# A nanobody against a PaaX-like repressor domain

The target is the transcriptional repressor PaaX-like central Cas2-like domain-containing protein from the Parcubacteria group.

Target sequence: MIVISYDIPVAFNKERNILRDMLRTLGLYMVHRSVWVGKVVLPERFVIDLNKLGVMDYVEILEVTKNGTLKTKN

Starting nanobody, numbered sequentially rather than by an antibody scheme: QVQLQESGGGLVQPGGSLRLSCIASGRTSSLRGMGWFRQVPGKERTFVSGILLRYGITYYVNSVKGRFTISRDRAKNTVYLQMNSLKPEDTAVYYCAAREPGKNYSYWGQGTQVTVSS

Predicted complex (target, then binder):
């Protein structure tokens, strides 16, 4: 299971909205404001696109293992 | 408000190809994204490929990257999944899905069976 959270500055509101569309298209769903979950293996292209948006520094990608252990996927 | 109809599934040998089609009807101008998911009996439905309709951005699960291609025909309100170099592991029911802006996938087709015989 993947958990994605972000804290994107107001200056990047357009990029945040694109990110939300990307996450929904991958089948992820929002469980809290700026916190998304899903059982998808994130494509390598997603990370590339996140970098192109210029918001990678504001986004955390975590993998939740079977035992509930969180791991950073960057 | 949106109906989805898949077609193009079938039985194919390993290494073969199939092209799935998903025709959307109804209020299709409101759609923001479409995608393909697949399900093996006893397991949850999993993401295969998706397209952001406004931007044309496409995604693929790593296991199908380079073998599957999602595309769309705007005039026909149709999304395709070209599946090449098929493997027994690709055997599943394939579902087309669609979503509106700001929403998760809420429209689903009935599914089409793809069987890759070993």
């Amino acid at each position: 299971m993947i958990v994605i959270s972000y804290d994107i500055p107001v200056a990047f509101n357009k990029e945040r909205n694109i990110l939300r569309d990307m996450l929904r298209t991958l089948g992820l769903y929002m469980v809290h404001r700026s916190v998304w979950v899903g059982k998808v293996v994130l494509p390598e292209r997603f990370v590339i696109d996140l970098n192109k948006l210029g918001v990678m520094d504001y986004v955390e990608i975590l993998e939740v293992t079977k035992n509930g252990t969180l791991k950073t996927k960057n | 408000q949106v109906q989805l109809q898949e077609s193009g599934g079938g039985l194919v040998q390993p290494g073969g190809s199939l092209r799935l089609s998903c025709i959307a009807s109804g209020r299709t101008s409101s759609l923001r994204g479409m995608g393909w998911f697949r399900q093996v009996p006893g397991k949850e439905r999993t993401f295969v490929s998706g397209i952001l309709l406004r931007y044309g951005i496409t995604y693929y699960v790593n296991s199908v990257k380079g073998r599957f291609t999602i595309s769309r025909d705007r005039a026909k309100n149709t999304v395709y999944l070209q599946m090449n170099s098929l493997k027994p592991e690709d055997t599943a029911v394939y579902y087309c899905a669609a979503r509106e802006p700001g929403k998760n996938y809420s429209y689903w087709g009935q599914g089409t069976q793809v069987t890759v015989s070993s």

All structures and changes in binding described here were predicted, not measured.

## Step 1. L52A+Y59H+R99W

In the binder's CDR2, L52 rested against target D21, M22 and T25, while Y59 lay among target M22, L26, P43, R45 and F46 and hydrogen-bonded to D49. In CDR3, R99 formed a salt bridge with target D21, touched R24, and hydrogen-bonded to T25 and the D21 backbone. Replacing all three lowered predicted affinity sharply, and no reliable bound arrangement emerged. The combined loss of nonpolar surface and charge pairing was a plausible cause, and the starting design remained the running best.

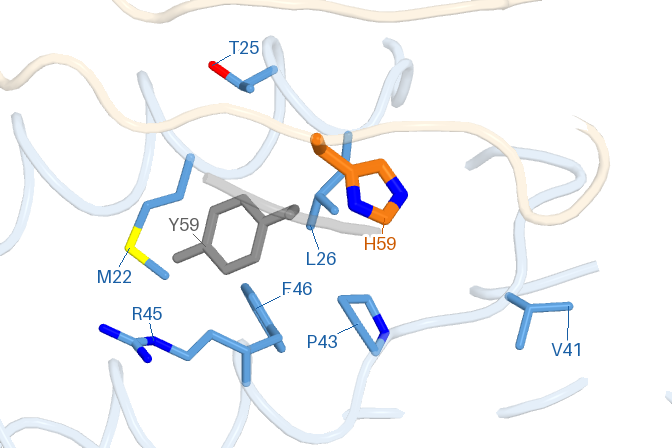
Y59H with target M22, L26, P43 and F46, showing the old side chain in gray, the new in orange and target residues in blue. Dashes in these pictures mark polar contacts in a single prediction; the text follows the consensus of the predictions, so the two can differ.

## Step 2. G102Q

G102, in the binder's CDR3, only grazed target R24. With glutamine there, predicted affinity was essentially unchanged. The longer side chain also made only marginal contact, apparently adding nothing useful, and was not kept.

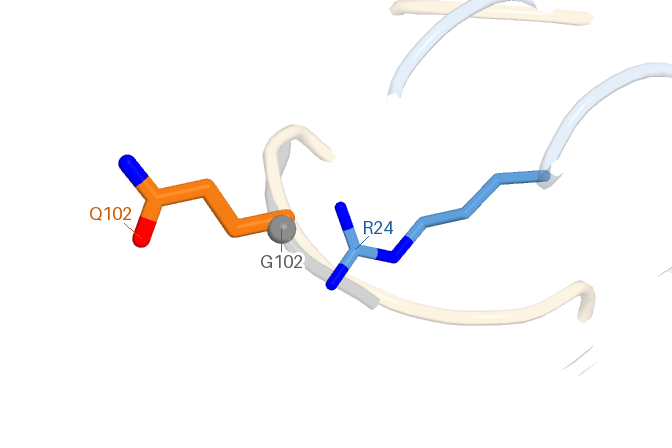
G102Q beside target R24.

## Step 3. L52F+K103N

Binder L52 sat against the target helix bearing D21, M22 and T25, and K103 in CDR3 just reached target R24. The variant was expected to be a much weaker binder and was dropped. It could not be placed on the target with confidence. A rigid phenyl ring may have fitted the helix poorly, although K103N could also have contributed.

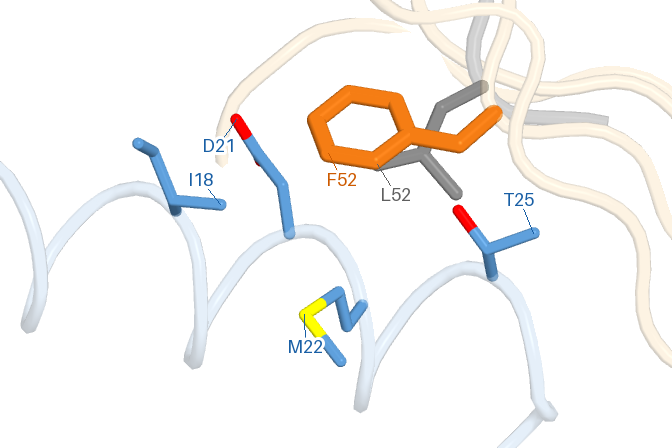
L52F with target I18, D21, M22 and T25.

## Step 4. L52M

This time binder L52, with its contacts to target D21, M22 and T25, was replaced alone. Predicted affinity rose, and the variant became the running best. Methionine touched the same residues, so no new partner accounted for the gain. Its unbranched, flexible chain may have followed the helix surface more closely while keeping the contact nonpolar.

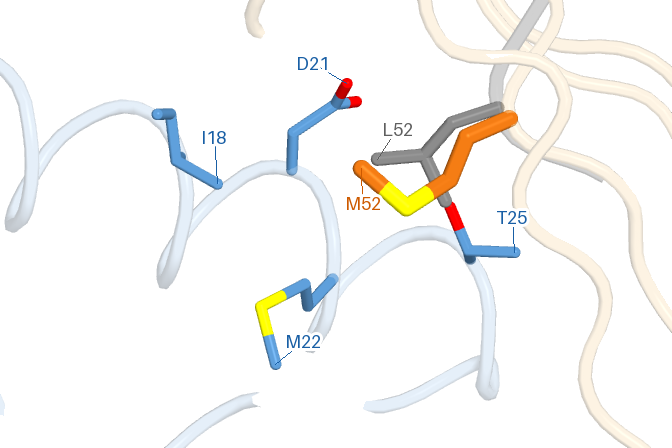
L52M with target I18, D21, M22 and T25.

## Step 5. Y59W+G102S

Binder Y59 occupied the largely hydrophobic patch around target M22, L26, P43 and F46, bonding to D49 at its edge. In the running best, the backbone of binder G102 hydrogen-bonded to target R24. The pair of replacements was predicted to weaken binding and was set aside.

W59 retained the patch and a hydrogen bond to D49 and also reached target T25, while binder N62 gained a bond to the backbone of target E44. S102, however, only brushed R24. The lost backbone bond or a poorer fit of the larger ring may have outweighed the additions.

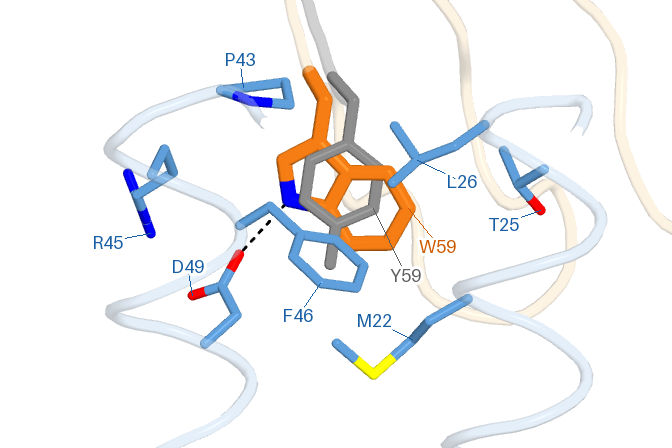
Y59W with target M22, L26, F46 and D49.

## Step 6. G50F+M52D+Y105W

Binder G50, in CDR2, scarcely reached target T25, and M52 covered D21, M22 and T25. Y105, in CDR3, lay over target T25 and G27 and hydrogen-bonded to the T25 backbone. Predicted affinity fell steeply, leaving no trustworthy pose, and the running best stood. Aspartate would have put a negative charge near target D21, and the larger rings could have crowded T25, but these possibilities were not separated.

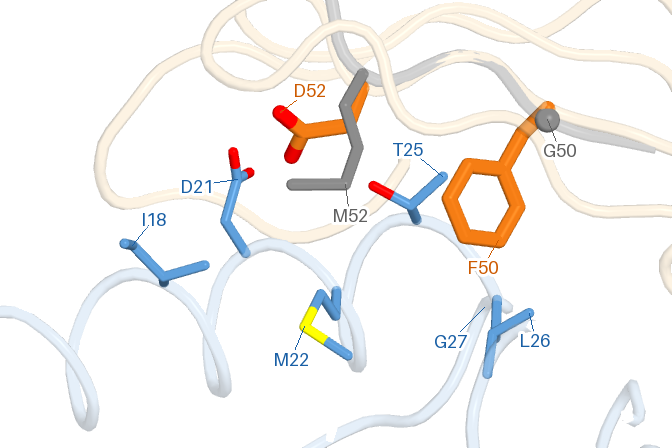
M52D and G50F, laid onto the earlier design's pose, with target D21, M22, T25 and L26.

## Step 7. M52R+Y59Q+R99H

These replacements removed the binder's methionine on the target helix, its tyrosine on the hydrophobic patch and its arginine paired with target D21. They were predicted to weaken binding greatly and were discarded. With no dependable model of the complex, one could only infer that polar side chains suited the surface around target M22 poorly, or that histidine could not stand in for arginine.

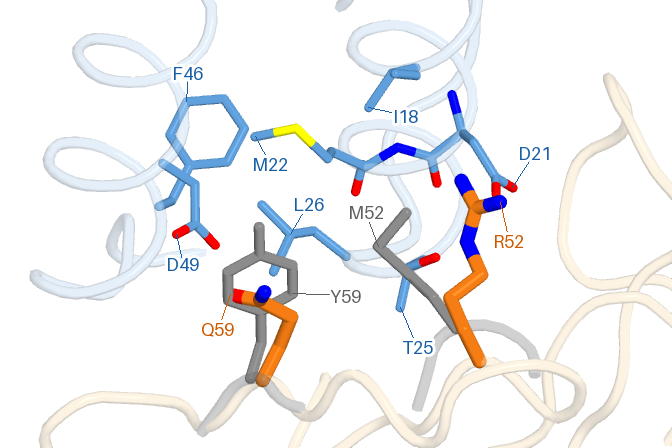
Y59Q and M52R, laid onto the earlier design's pose, with target D21, M22, L26, F46 and D49.

## Step 8. I57Y+Y105V

Binder I57, in CDR2, made glancing contact with target R45 and D49, while Y105 covered T25 and G27 and bonded to the T25 backbone. The result was a large fall in predicted affinity, and neither replacement was kept.

Y57 reached target M22, and binder Y55 and V61 picked up target I18 and V41, respectively. But V105 merely skimmed target R24. Binder R99 lost its bond to the D21 backbone and came near the like-charged R24, G102 lost its bond to R24, and R32 no longer lay against D21. The extra nonpolar contacts apparently could not offset the disturbance around CDR3.

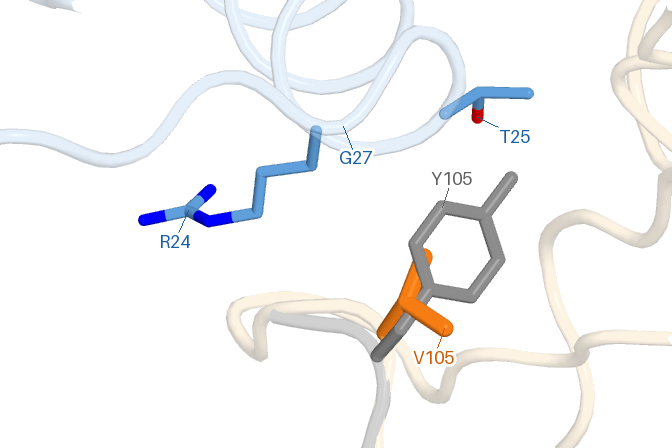
Y105V with target R24, T25 and G27.

## Step 9. M52L+I57M

Binder M52, on target D21, M22 and T25, returned to leucine, while I57, at the fringe of target R45 and D49, became methionine. Predicted affinity held level, so the running best kept M52 and I57. L52 touched the same helix residues, M57 settled against target M22 and D49, and binder Y55 met target I18. Since leucine had been the poorer choice in step 4, these additions may have compensated for its return.

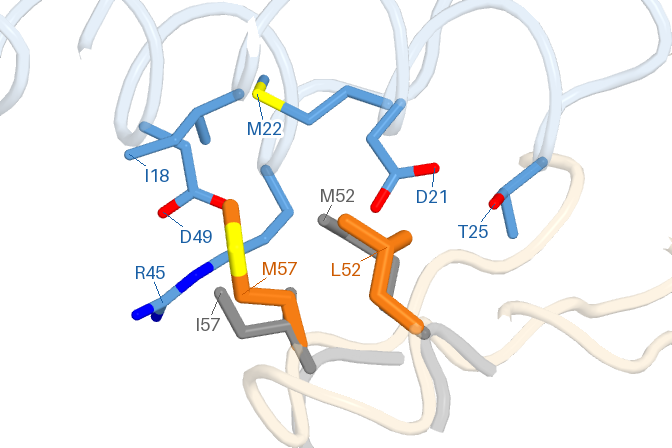
M52L and I57M with target D21, M22, T25, R45 and D49.

## Step 10. R99Y+G102E

Binder R99 paired with target D21, touched R24, and hydrogen-bonded to T25 and the D21 backbone. G102 offered a backbone hydrogen bond to target R24. The double replacement was expected to give a stronger binder and became the running best.

Y99 gave up the salt bridge but preserved the hydrogen bonds, laying its ring against R24 and T25. E102 formed salt bridges with target R20 and R24. Removing a positive charge and adding a negative one probably suited this arginine-bearing face of the helix, though this step could not apportion the credit.

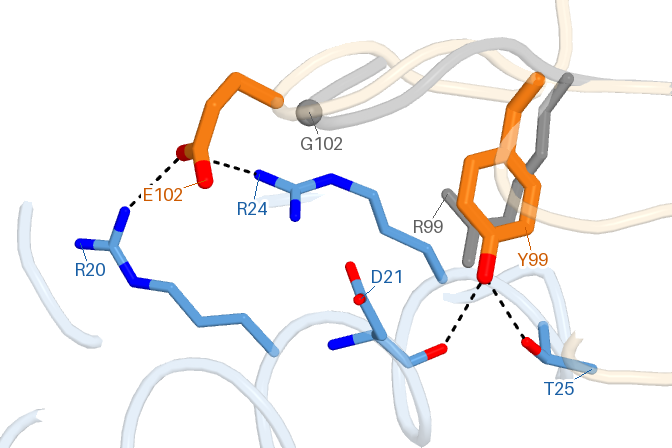
R99Y and G102E with target R20, D21, R24 and T25.

## Step 11. Y105D

The ring of binder Y105 lay across target T25 and G27, with a hydrogen bond to the T25 backbone. Aspartate lowered predicted affinity and was not adopted.

D105 made only slight contact with target R24. Binder K103 and N104 gained backbone bonds to R24 and Y99 leaned on target D21, but E102 lost target R20, Y59 lost M22, and R32 lost its close fit against D21. Tyrosine therefore seemed to help seat the whole interface, a role that a short acid could not fill.

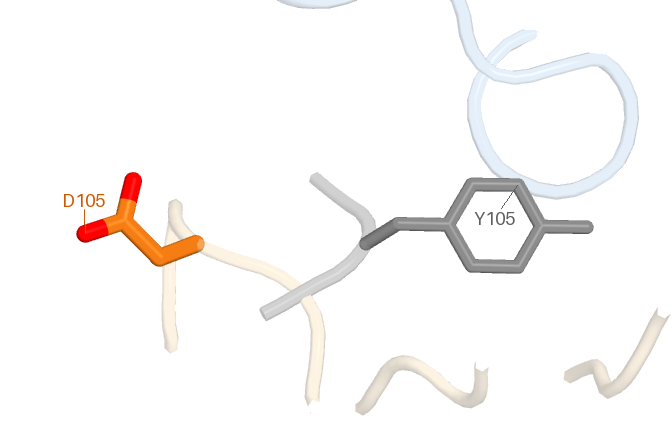
Y105D, with the old binder laid onto the new pose and no target residue close enough to draw.

## Step 12. S29F

S29, in the binder's CDR1, had no persistent contact with the target. Phenylalanine was predicted to leave binding about the same. It found no partner either, presumably lying too far from the target for its bulk to matter, and serine stayed.

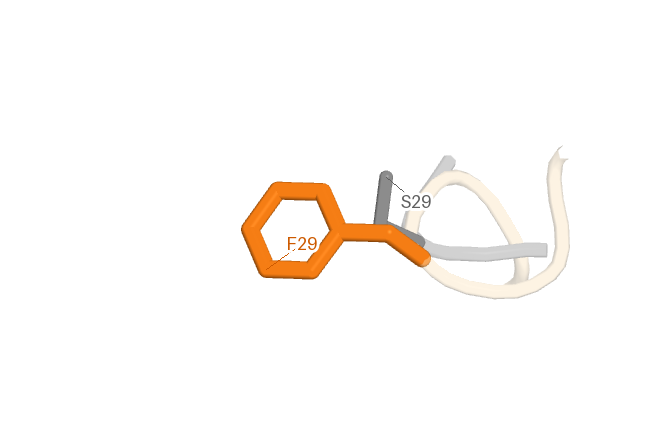
S29F, with no target residue close enough to draw.

## Step 13. R54E+Y55L+P101K

Of these binder residues, only Y55 in CDR2 steadily touched the target, at I18. R54 in CDR2 and P101 in CDR3 had no regular partner. Predicted affinity rose, and all three replacements entered the running best.

L55 kept the nonpolar contact with I18, while E54 and K101 remained unengaged. Binder R32 and framework E44 lost close packing against target D21 and K39, respectively, though their salt bridges persisted. The contacts did not explain the gain, and no single replacement could be credited.

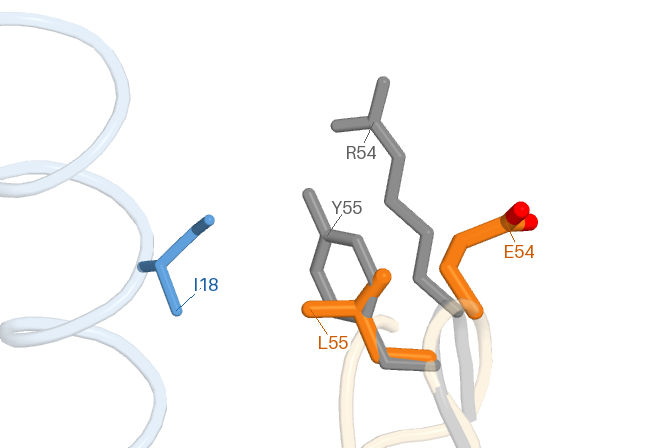
Y55L and R54E with target I18.

## Step 14. Y99L

Binder Y99 rested on target R24 and T25 and hydrogen-bonded to T25 and the D21 backbone. The leucine variant was expected to be a weaker binder, so tyrosine stayed. L99 retained only the R24 contact. Lacking a ring and a polar tip, it probably could neither cover the same surface nor satisfy the helix's polar groups.

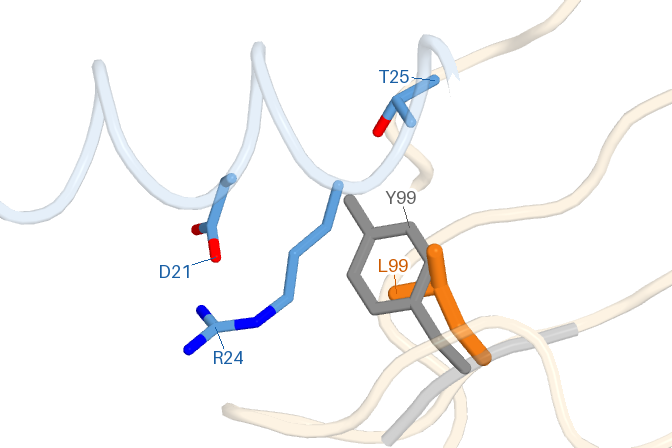
Y99L with target D21, R24 and T25.

## Step 15. Y99R

Binder Y99, bonded to target D21 and T25 and lying against R24, reverted to the original arginine. This was predicted to weaken binding, and the running best was retained.

R99 recovered the D21 salt bridge and still touched R24, but lacked tyrosine's hydrogen bonds. Binder R32 lost its own bridge to D21, E102 lost target R20, and L55 left I18. In exchange, binder E102 gained a backbone bond to R24 and binder E44 moved against target K39. The two binder arginines may have competed for one aspartate. This reversal showed that, in this background, the predictions favored tyrosine in its own right.

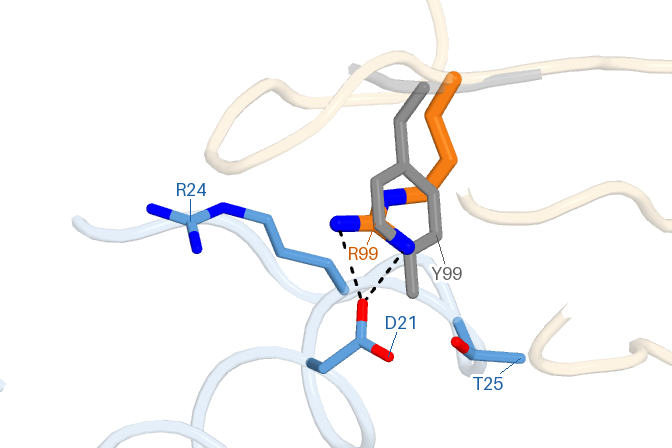
Y99R with target D21, R24 and T25.

## Step 16. I51M

I51, in the binder's CDR2, lay at the limit of contact with target T25. Methionine made no appreciable difference to predicted affinity and was not carried forward. It remained just as peripheral. Binder E102 lost its bridge to target R20, suggesting that this particular pairing was not essential.

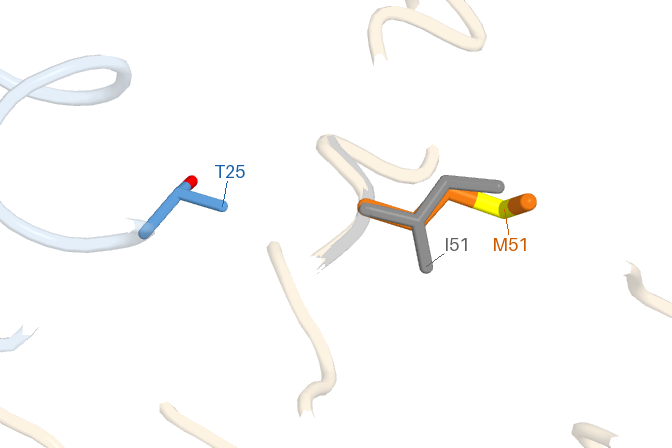
I51M beside target T25.

## Step 17. N104S

N104, in the binder's CDR3, leaned against Y29 on a target strand. With serine, the design was expected to bind about equally well, and asparagine stayed. S104 lightly brushed target R24, L28, Y29 and K73, while binder E44 drew closer to target K39. The firmer contact with Y29 evidently contributed little.

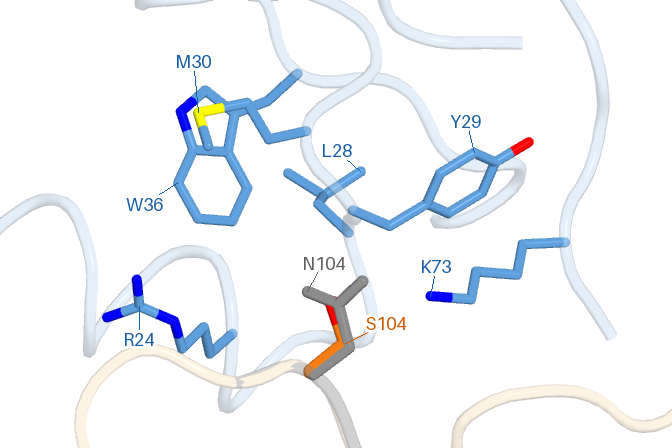
N104S with target R24, L28, Y29 and K73.

## Step 18. Y59V+N104Y

Binder Y59 spanned target M22, L26, P43, R45 and F46 and bonded to D49, whereas N104 touched target Y29. Predicted affinity dropped drastically, no credible pose was found, and the variant was abandoned. Valine would have been too short to span the patch and unable to bond to D49, although crowding by Y104 could not be excluded.

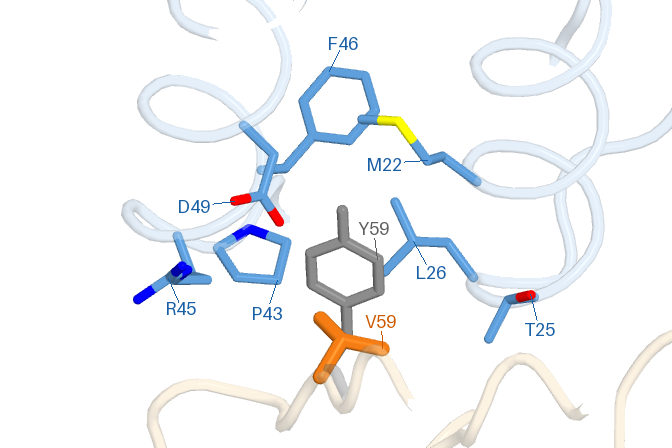
Y59V, laid onto the earlier design's pose, with target M22, L26, F46 and D49.

## Step 19. E102W+N104I+Y105H

In the binder's CDR3, E102 paired with target R20 and R24, N104 touched Y29, and Y105 covered T25 and G27 while bonding to the T25 backbone. Together the replacements were predicted to weaken binding, and none was kept.

W102 had no lasting partner, and I104 and H105 only skirted target R24. Binder Y99 gained contact with target D21, and binder E100 a backbone bond to R24. These probably could not make up for the lost salt bridges and tyrosine contacts.

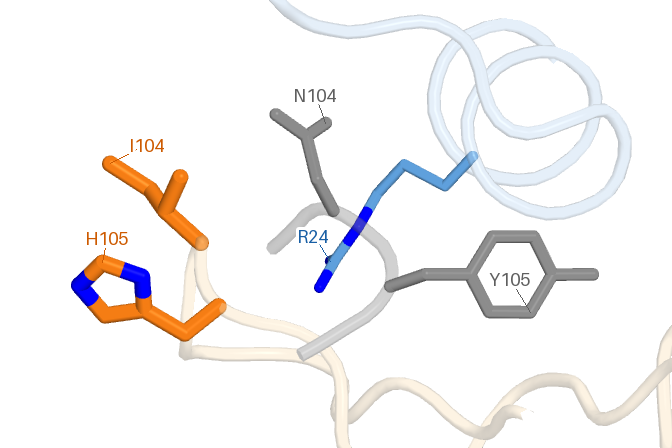
N104I and Y105H beside target R24, with the old binder laid onto the new pose.

## The best design and what the target favored

The best design overall came from step 13 and carried L52M+R54E+Y55L+R99Y+P101K+G102E. Its interface was modelled with confidence, and it was expected to be a much stronger binder than the starting nanobody.

Final sequence: QVQLQESGGGLVQPGGSLRLSCIASGRTSSLRGMGWFRQVPGKERTFVSGIMLELGITYYVNSVKGRFTISRDRAKNTVYLQMNSLKPEDTAVYYCAAYEKEKNYSYWGQGTQVTVSS

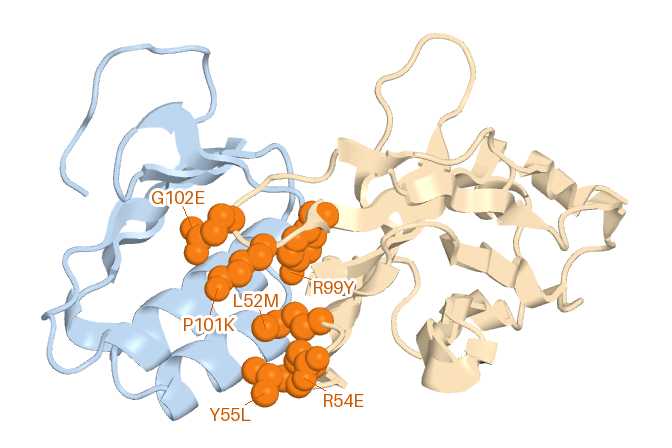
The final complex, with the target in pale blue, the binder in pale orange and side chains that differ from the start as orange spheres.

The predictions favored a binder centered on the target helix from I18 to L26 and the adjoining hydrophobic patch. Binder position 52 did best with a flexible, nonpolar methionine. Position 99 favored tyrosine over leucine or arginine, probably because it combined packing with hydrogen bonds. Tyrosine was also preferred at 105, over target T25 and G27, and at 59, where it spanned the patch to reach D49, although Y59 was never replaced alone.

Around this core, binder F37, F47 and L55 supplied nonpolar contacts to target G27, L26 and V40, and I18, respectively. Opposite charges met at the rim: binder R32 with target D21, binder E44 with target K39, and binder E102 with target R20 and R24. The separate value of these contacts was not established. Single replacements at binder positions 29, 51 and 104 made little predicted difference.

The predictions argued against giving up any of the three core tyrosines, against a positive charge at binder position 99 and, less certainly, against small, charged or aromatic residues at 52, which were tried only in combinations. New contacts at the edge did not make up for disturbing the core.